# Fitting a minibinder to AP complex subunit sigma

The binder covers a mixed surface of AP complex subunit sigma: a short helix with exposed hydrophobic and acidic side chains, bordered by largely polar loops and strands. Helices 2 and 3 of the 64-residue minibinder lie across it. All structures and binding changes here are computed, not measured.

Target sequence: MGIRFVLMVNKQGQTRLAQYYEYLTLEERRALEGEIVRKCLARNEQQCSFVEHRNYKIVYRRYASLFFLVGVDNEENELAILEFIHLLVETMDRHFGNVCELDIMFHLEKAHFMLEEMVMNGCVVETSKANILAPIQLMEKAS

Starting binder, our first lead: ESERRRELRRMLESALAMARGYGGIEYLYAMDEVADFFDPDPPTEEERELALEYMREARRILNQ

Folding the sequences together gives this model.
């Protein structure tokens, strides 16, 4: 199972969160992100929710003004990745309430923490919103 | 109040008005303008706290 990276970008193509599970130089990341964001943001929402790019399959989904782009290896099940995106969005929405771009900008560490609870070494390992959020809620109470 | 802070407050009040009068989608759309406002010039701590204040109130309204 191979999630290679997770991106959250706005409608202008600016990256708000990037989590990579493989090593790429900063130059390689910028080039990759520019190319796949341009491809995905130009597509009609009714079109297929994935596109091939280089040796990646890019599964993507729009939520309001944010785009979620997940790069996976070619053997990964696209429907499973769409479910992962939905879970991530629902988890963020449960925590923030009507999650918006500024929630990610102001609480990037919490967004990364949610991803780290969900994904280990490119594999989804946690699918319960409550389990994903429990450590964050404990940290907020430990003041 | 600086011109930048006044403009930020105006945008946040507009977003809050969208939450009150319309709903979550309209609120999110209005908040896109606030995010764009911070792209060339990141928020100061005071601006972040102001935005968070409005976001908390909007959430309270939308979750009623």
């Amino acid at each position: 199972m191979g999630i290679r990276f997770v991106l959250m970008v706005n409608k202008q193509g600016q990256t708000r969160l990037a989590q990579y599970y493989e090593y790429l130089t900063l130059e390689e990341r910028r080039a990759l992100e520019g190319e796949i964001v341009r491809k995905c943001l130009a597509r009609n929402e009714q079109q297929c929710s994935f596109v091939e790019h280089r040796n990646y399959k890019i599964v993507y989904r729009r939520y309001a003004s944010l785009f979620f782009l997940v790069g996976v290896d070619n053997e990964e099940n696209e429907l499973a990745i769409l479910e992962f995106i939905h879970l991530l969005v629902e988890t963020m929405d449960r925590h923030f309430g009507n999650v918006c771009e500024l929630d990610i900008m102001f609480h990037l560490e919490k967004a990364h923490f949610m991803l780290e609870e969900m994904v280990m070494n490119g594999c989804v390992v946690e699918t319960s919103k409550a389990n994903i959020l429990a450590p964050i809620q404990l940290m907020e109470k430990a003041s | 109040e600086s011109e930048r802070r006044r403009e930020l407050r105006r945008m946040l009040e507009s977003a809050l008005a969208m939450a009150r009068g319309y709903g979550g989608i309209e609120y999110l759309y209005a908040m896109d303008e606030v995010a764009d406002f911070f792209d060339p010039d990141p928020p100061t701590e005071e601006e972040r706290e102001l935005a968070l204040e409005y976001m908390r109130e909007a959430r309270r309204i939308l979750n009623q």

## Around the target's Leu102 and Phe106

Q: Does A35E cost us any predicted binding?

A: No, predicted binding holds, and the current lead stays. Like Ala35 on helix 2, Glu35 rests against the target's Glu101 and Leu102. It adds hydrogen bonds to target Ser65 and the Glu101 backbone, but repulsion from Glu101's negative charge may offset them.

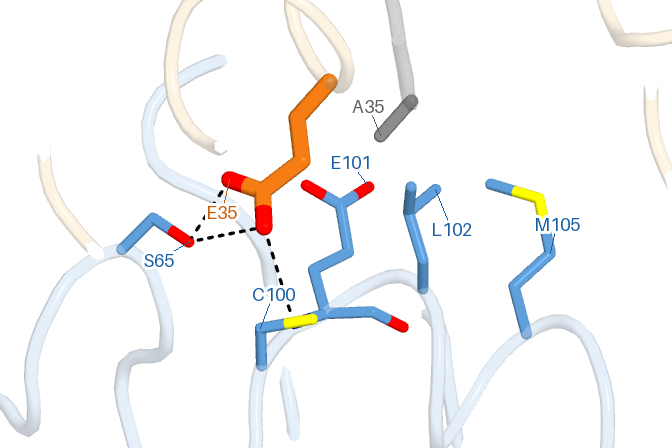
A35E, with the old side chain gray, the new one orange, and target residues including Ser65, Glu101 and Leu102 blue. Dashes in these pictures mark polar contacts in a single prediction; only those that persist from model to model count as bonds in the text.

Q: Before we order the R48I variant, is it predicted to bind better or worse than the current lead?

A: Worse; predicted binding drops. Arg48 on helix 3 lies against target Phe106 and hydrogen-bonds to its backbone. A branched hydrophobic side chain may fit poorly here, but the variant yields no reliable structure to check.

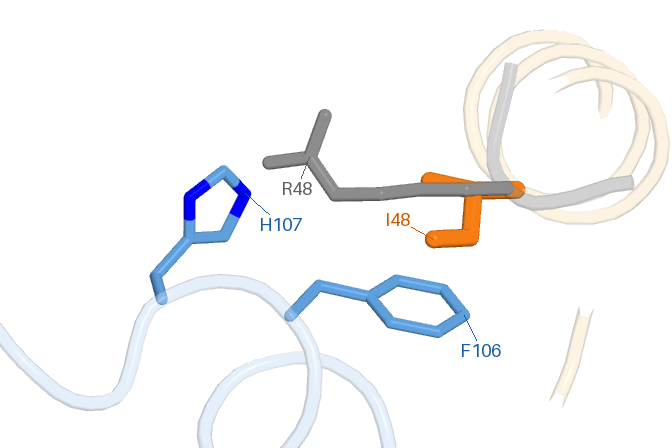
R48I beside target Phe106 and His107.

Q: Does R48W bring stronger predicted binding?

A: No, computed binding weakens sharply. A rigid indole may not settle beside target Phe106 as flexible arginine does, though the binder's placement is again uncertain.

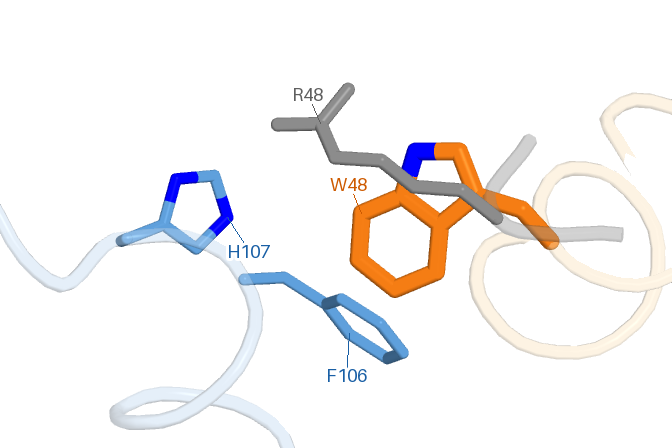
R48W beside target Phe106 and His107.

Q: What is the impact of A35L/D39Y on modelled binding strength?

A: Modelled strength decreases. On helix 2, Ala35 sits against target Glu101 and Leu102, while Asp39 hydrogen-bonds to target Gln14 and forms a salt bridge with Arg16. Both swaps add bulk and one removes a charge, but with no dependable complex the cause stays open.

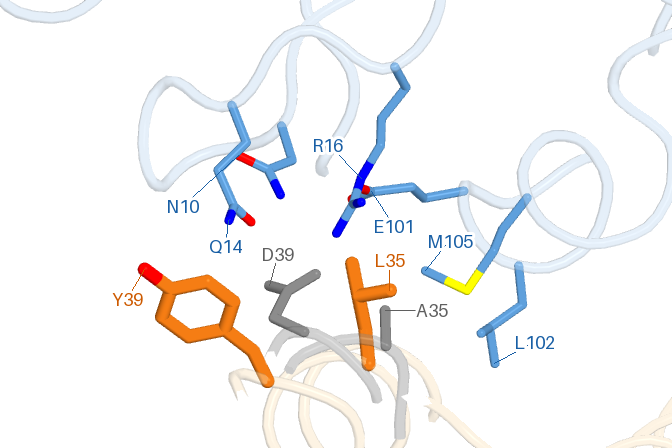
A35L/D39Y with target Gln14, Arg16, Glu101 and Leu102.

## Along helix 2 of the binder

Q: If L28K were the only difference, would predicted binding remain the same?

A: No, it is predicted to increase, and this variant becomes the current lead. Leu28 touches target Ala64 and Cys100, whereas Lys28 touches Ala64 and Asn98. Lysine's long stem and charged tip plausibly suit these partly polar loops. Nearby, binder Tyr27 gains contact with target Cys100, and binder Tyr29 a hydrogen bond to target Arg62.

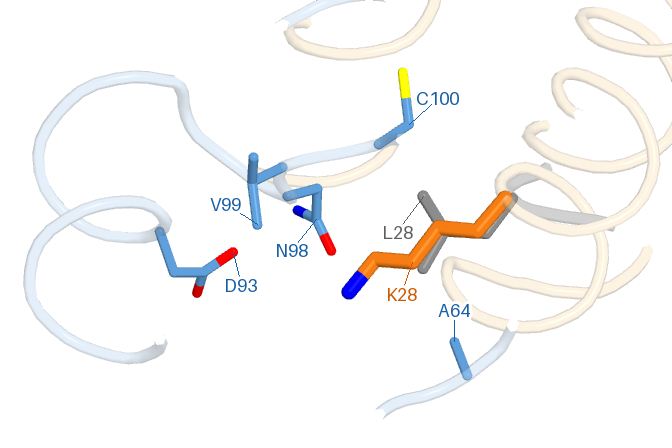
L28K among target Ala64, Asn98 and Cys100.

Q: With F38V/R48E, would computed binding suffer?

A: Yes, computed binding suffers. The binder's Phe38 covers target Leu102 and Phe106, but Val38 only grazes Leu102 and Met105. Glu48 on helix 3 still meets target Phe106. Lost hydrophobic packing is a likely cause, although the charge reversal could contribute.

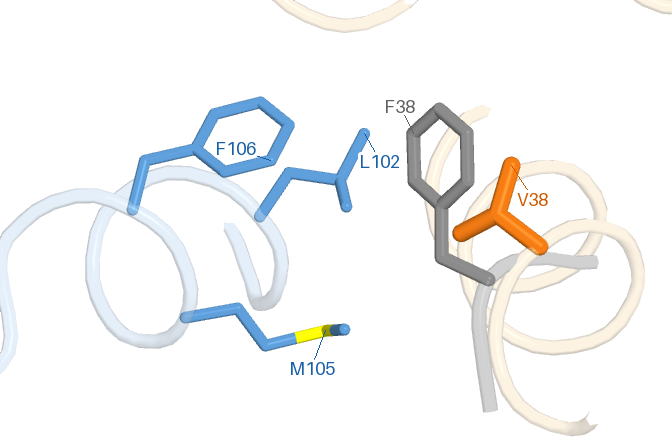
F38V facing target Leu102, Met105 and Phe106.

Q: Does K28S/V34I cost anything in modelled binding?

A: Yes, some modelled binding is lost. Binder Ile34 meets target Leu102 as valine does, but short Ser28 loses target Asn98 and only brushes Ala64 and nearby loop residues. The contacts recently gained by binder Tyr27 and Tyr29 also vanish. Reach at position 28 may matter, though neither swap is tested alone.

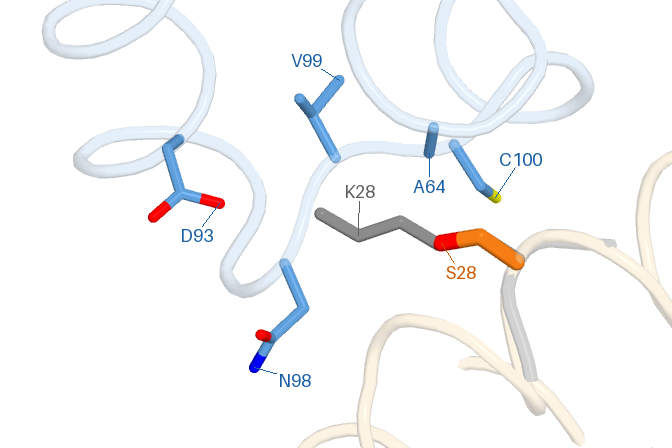
K28S among target Ala64, Asn98 and Cys100.

Q: If we order Y27L/D32N, should we expect better or worse binding than the current lead's?

A: Far worse, by the prediction. Binder Tyr27 leans on target Cys100, and binder Asp32 pairs with target Lys11 and hydrogen-bonds to Ser65. The variant cannot be placed with confidence, so contacts do not tell us why it falls so far.

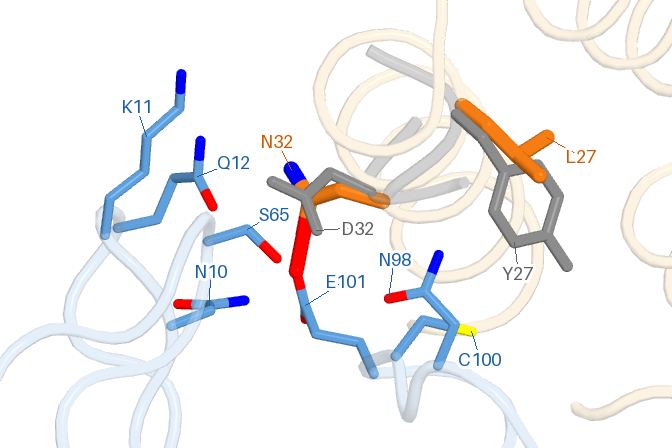
Y27L/D32N with target Lys11, Ser65, Cys100 and Glu101.

## The polar borders

Q: Does I25L/D39S strengthen predicted binding?

A: No, predicted binding roughly matches the current lead, which stays. On helix 2, Leu25 sits more fully against target Ala64 than isoleucine does. Ser39 trades aspartate's links to target Gln14 and Arg16 for a hydrogen bond to Arg16, suggesting that a neutral polar group can stand in for the salt bridge.

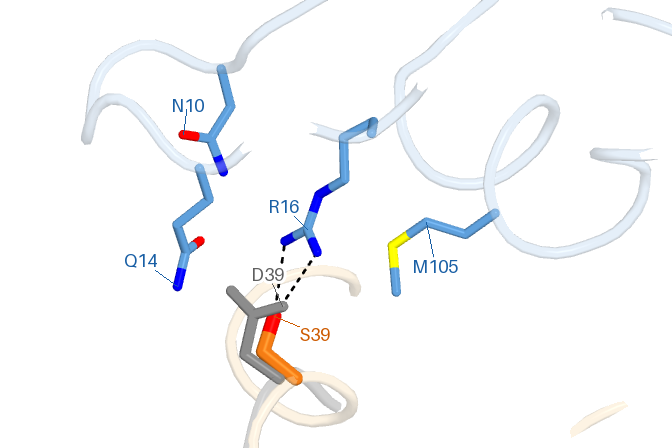
D39S near target Gln14 and Arg16.

Q: How does D36Q/R59K affect computed binding strength?

A: Computed strength increases greatly, and both swaps are carried forward. Asp36 on helix 2 sits near the like-charged target Glu101, whereas neutral Gln36 hydrogen-bonds to target Gln12 and Gln14. Lys59 on helix 3 keeps arginine's salt bridge to target Asp103 and its hydrogen bond to the Phe96 backbone, losing the one to Gly97. Exchanging repulsion for hydrogen bonds is a plausible explanation, but the credit belongs to the pair.

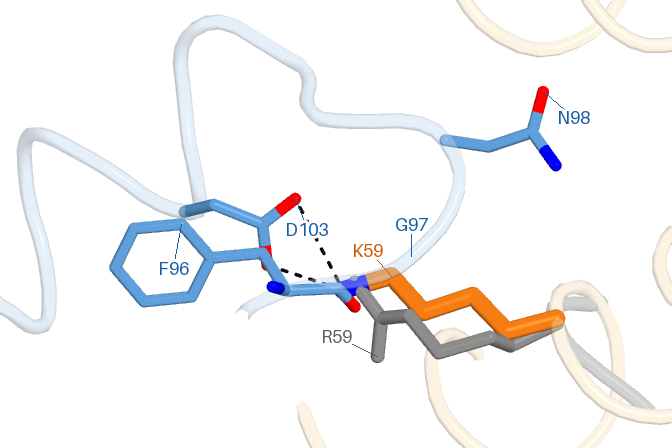
R59K with target Phe96, Gly97 and Asp103.

Q: With only D32S/L52E changed, would modelled binding stay level?

A: No, modelled binding rises, making this the current lead. Asp32 on helix 2 hydrogen-bonds to target Ser65 but lies near acidic Glu101; Ser32 hydrogen-bonds to Glu101 instead. Glu52 on helix 3 retains leucine's contact with target Phe106, and binder Phe38 gains target Met105. Less repulsion may again help, though the swaps are not separated.

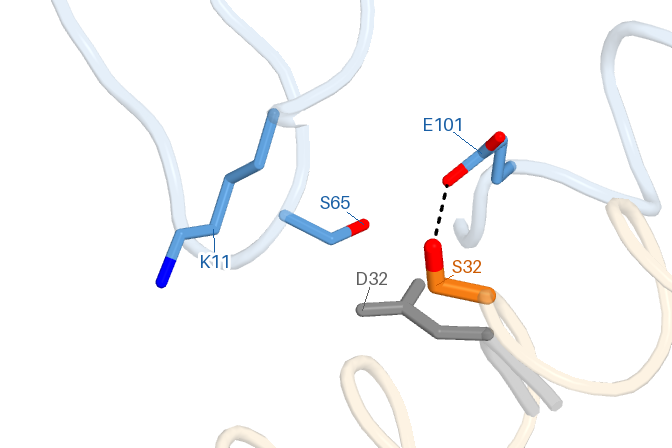
D32S with target Lys11, Ser65 and Glu101.

Q: Would I25L/S32A hurt predicted binding?

A: No, it is predicted to hold steady, and the current lead is unchanged. Binder Leu25 again settles against target Ala64, while binder Ala32 gives up the hydrogen bond to target Glu101. That bond may be dispensable, or the added packing may compensate.

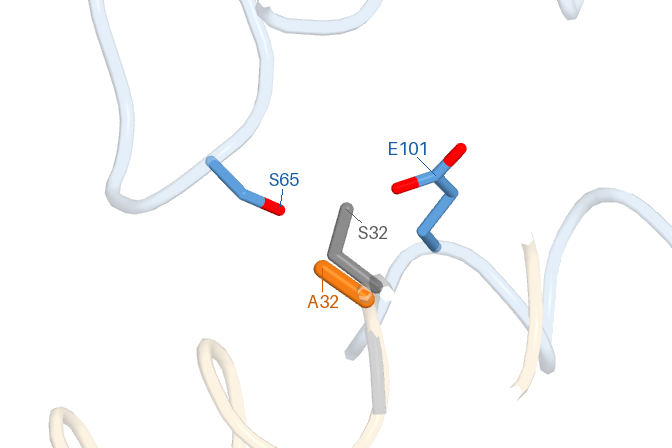
S32A beside target Ser65 and Glu101.

Q: Is there a predicted binding cost to Y29F/D39E?

A: No cost is predicted, and neither swap is kept. Binder Phe29 still lies against target Ala64 and Ser65 but lacks the hydroxyl that bonds to Arg62. Binder Glu39 keeps the salt bridge to target Arg16 and touches Gln14 without the hydrogen bond. Preserving the ring and the charge appears sufficient.

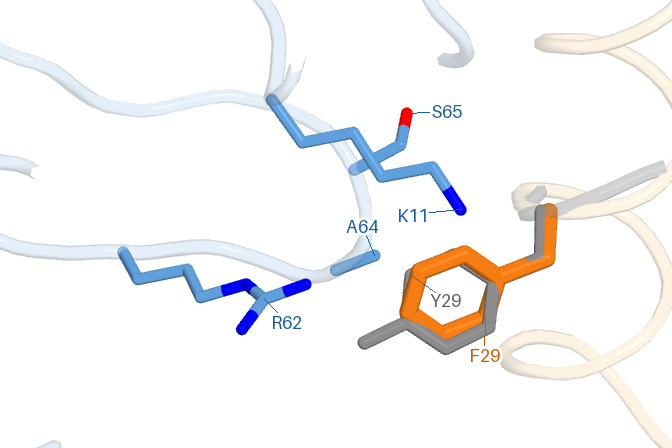
Y29F with target Arg62, Ala64 and Ser65.

## Facing the target's Glu101 and Leu102

Q: Suppose we order A35M: is its predicted binding better or worse?

A: Worse; predicted binding drops. In the current lead, Ala35 contacts only target Glu101. Met35 also reaches target Arg16, Leu102 and Met105, yet binder Phe38 loses target Phe106. Hydrophobic bulk here may disturb a neighbor's packing, so extra contacts need not help.

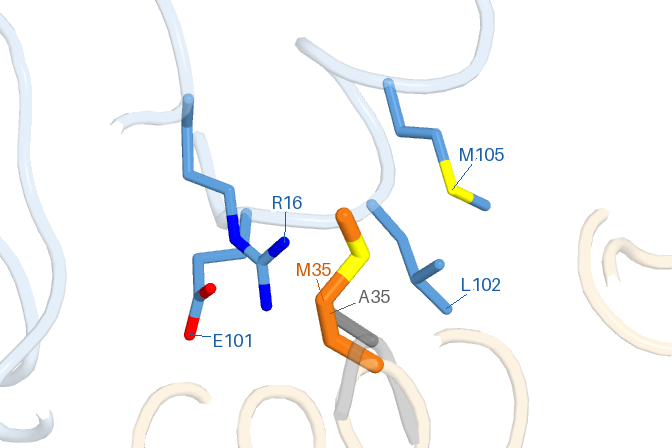
A35M among target Arg16, Glu101, Leu102 and Met105.

Q: Does A35V/M55F produce stronger modelled binding?

A: No, modelled binding is much weaker. Binder Val35 adds contact with target Leu102 and Met105. On helix 3, Phe55 keeps methionine's contacts with target Leu102, Asp103 and Phe106 and adds Cys100. Binder Met31, however, loses target Leu102, suggesting crowding by either or both swaps.

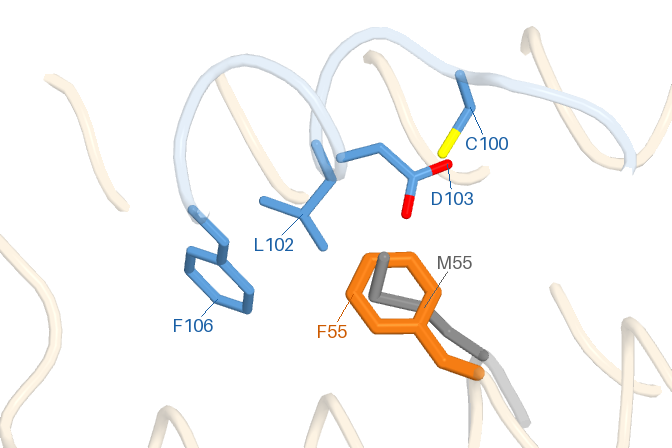
M55F with target Cys100, Leu102, Asp103 and Phe106.

Q: What does A35Y/L62Y do to predicted binding strength?

A: Predicted strength falls steeply. Binder Tyr35 reaches the same target residues as Met35, and binder Phe38 again loses target Phe106. Near the end of helix 3, Tyr62 keeps leucine's contact with target Asn98, adds Gly97 and hydrogen-bonds to Asp93. The echo of A35M points toward position 35 without clearing the other swap.

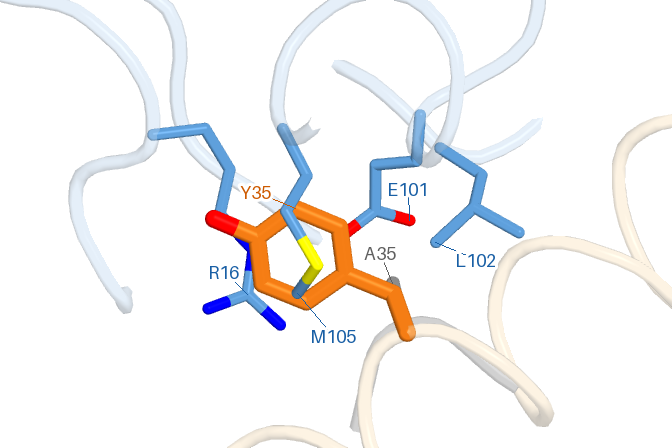
A35Y among target Arg16, Glu101, Leu102 and Met105.

## Helix 3 and its neighbors

Q: If R48A/L62M were the only change, would computed binding remain the same?

A: Yes, computed binding is about the same, and the current lead stands. Binder Ala48 still touches target Phe106 without arginine's backbone hydrogen bond, and binder Met62 meets target Asn98 as leucine does. That bond looks optional, so the earlier isoleucine and tryptophan results may reflect shape.

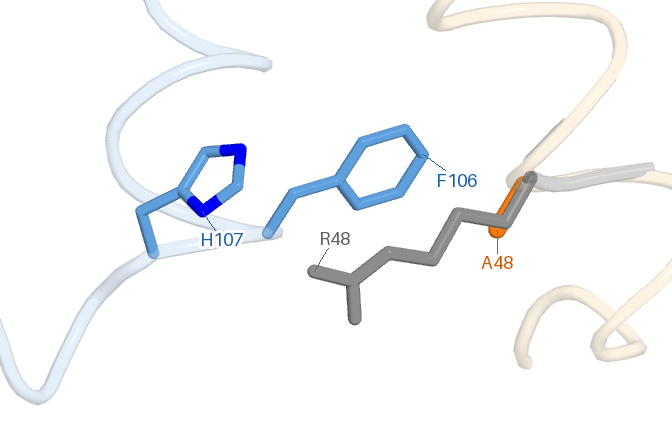
R48A beside target Phe106 and His107.

Q: Would predicted binding suffer under R48K/K59R?

A: No, it is predicted to hold, and neither swap is adopted. Binder Lys48 stays against target Phe106 without the hydrogen bond. Binder Arg59 preserves the bonds to target Asp103 and the Phe96 backbone, so either long, positive side chain seems to serve.

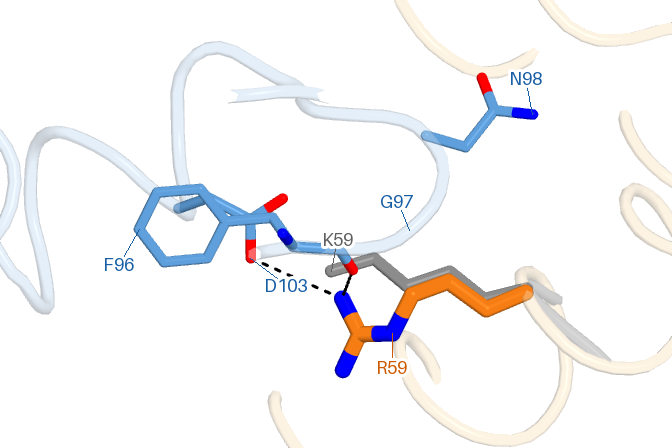
K59R with target Phe96, Gly97 and Asp103.

Q: Does M31E/M55A cost us any modelled binding?

A: Yes, modelled binding declines. Glu31 on helix 2 keeps methionine's contacts with target Cys100 and Leu102 and adds hydrogen bonds to the Glu101 and Leu102 backbone. Binder Ala55 makes no lasting contact where Met55 spans target Leu102, Asp103 and Phe106. The lost packing, a charge beside the hydrophobic patch, or both may be responsible.

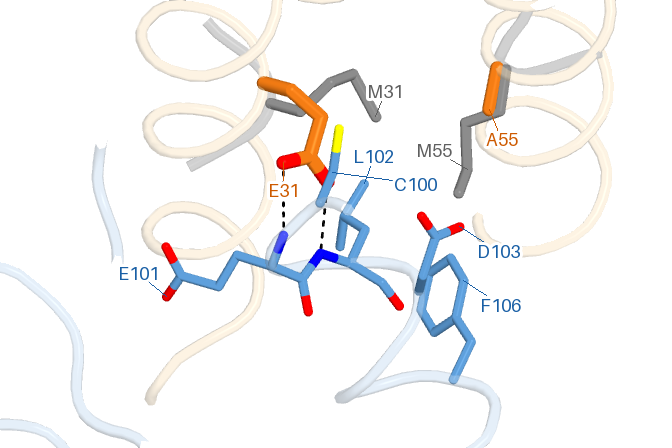
M31E/M55A with target Cys100, Glu101, Leu102, Asp103 and Phe106.

## The whole interface

The best design carries L28K/D32S/D36Q/L52E/R59K. It is predicted to bind far better than the start, with a confidently modelled interface.

Final sequence: ESERRRELRRMLESALAMARGYGGIEYKYAMSEVAQFFDPDPPTEEERELAEEYMREAKRILNQ

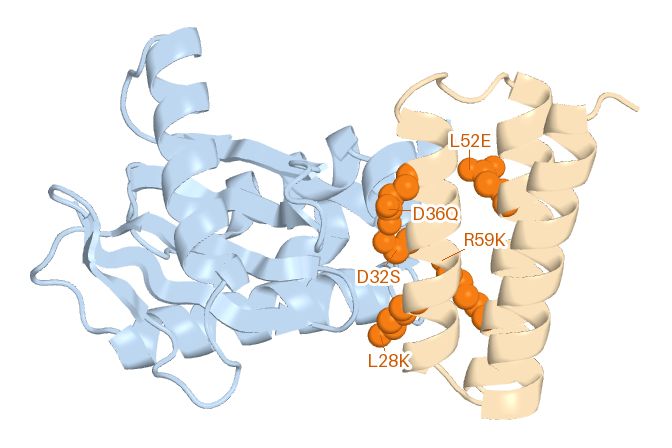
The final complex, with the target pale blue, the binder pale orange, and side chains that differ from the start as orange spheres.

The predictions favor hydrophobic cover over the target's Leu102, Met105 and Phe106, supplied by binder Met31, Val34, Phe38, Ala51 and Met55. Variants that shrink binder position 38 or 55, or put a ring at 55, fare worse, though each includes a second swap. Binder position 35 suits alanine and tolerates glutamate, while every variant with a larger hydrophobic residue there loses predicted binding.

Around that center, the predictions favor a binder with lysine at 28, an aromatic ring at 29, a polar partner for target Arg16 at 39, and lysine or arginine at 59 facing target Asp103. Near target Glu101 they lean toward neutral residues, small at binder position 32 and glutamine at 36, on the evidence of paired swaps. They argue against aspartate at those two positions, against the Y27L/D32N pair, and against isoleucine or tryptophan at binder position 48.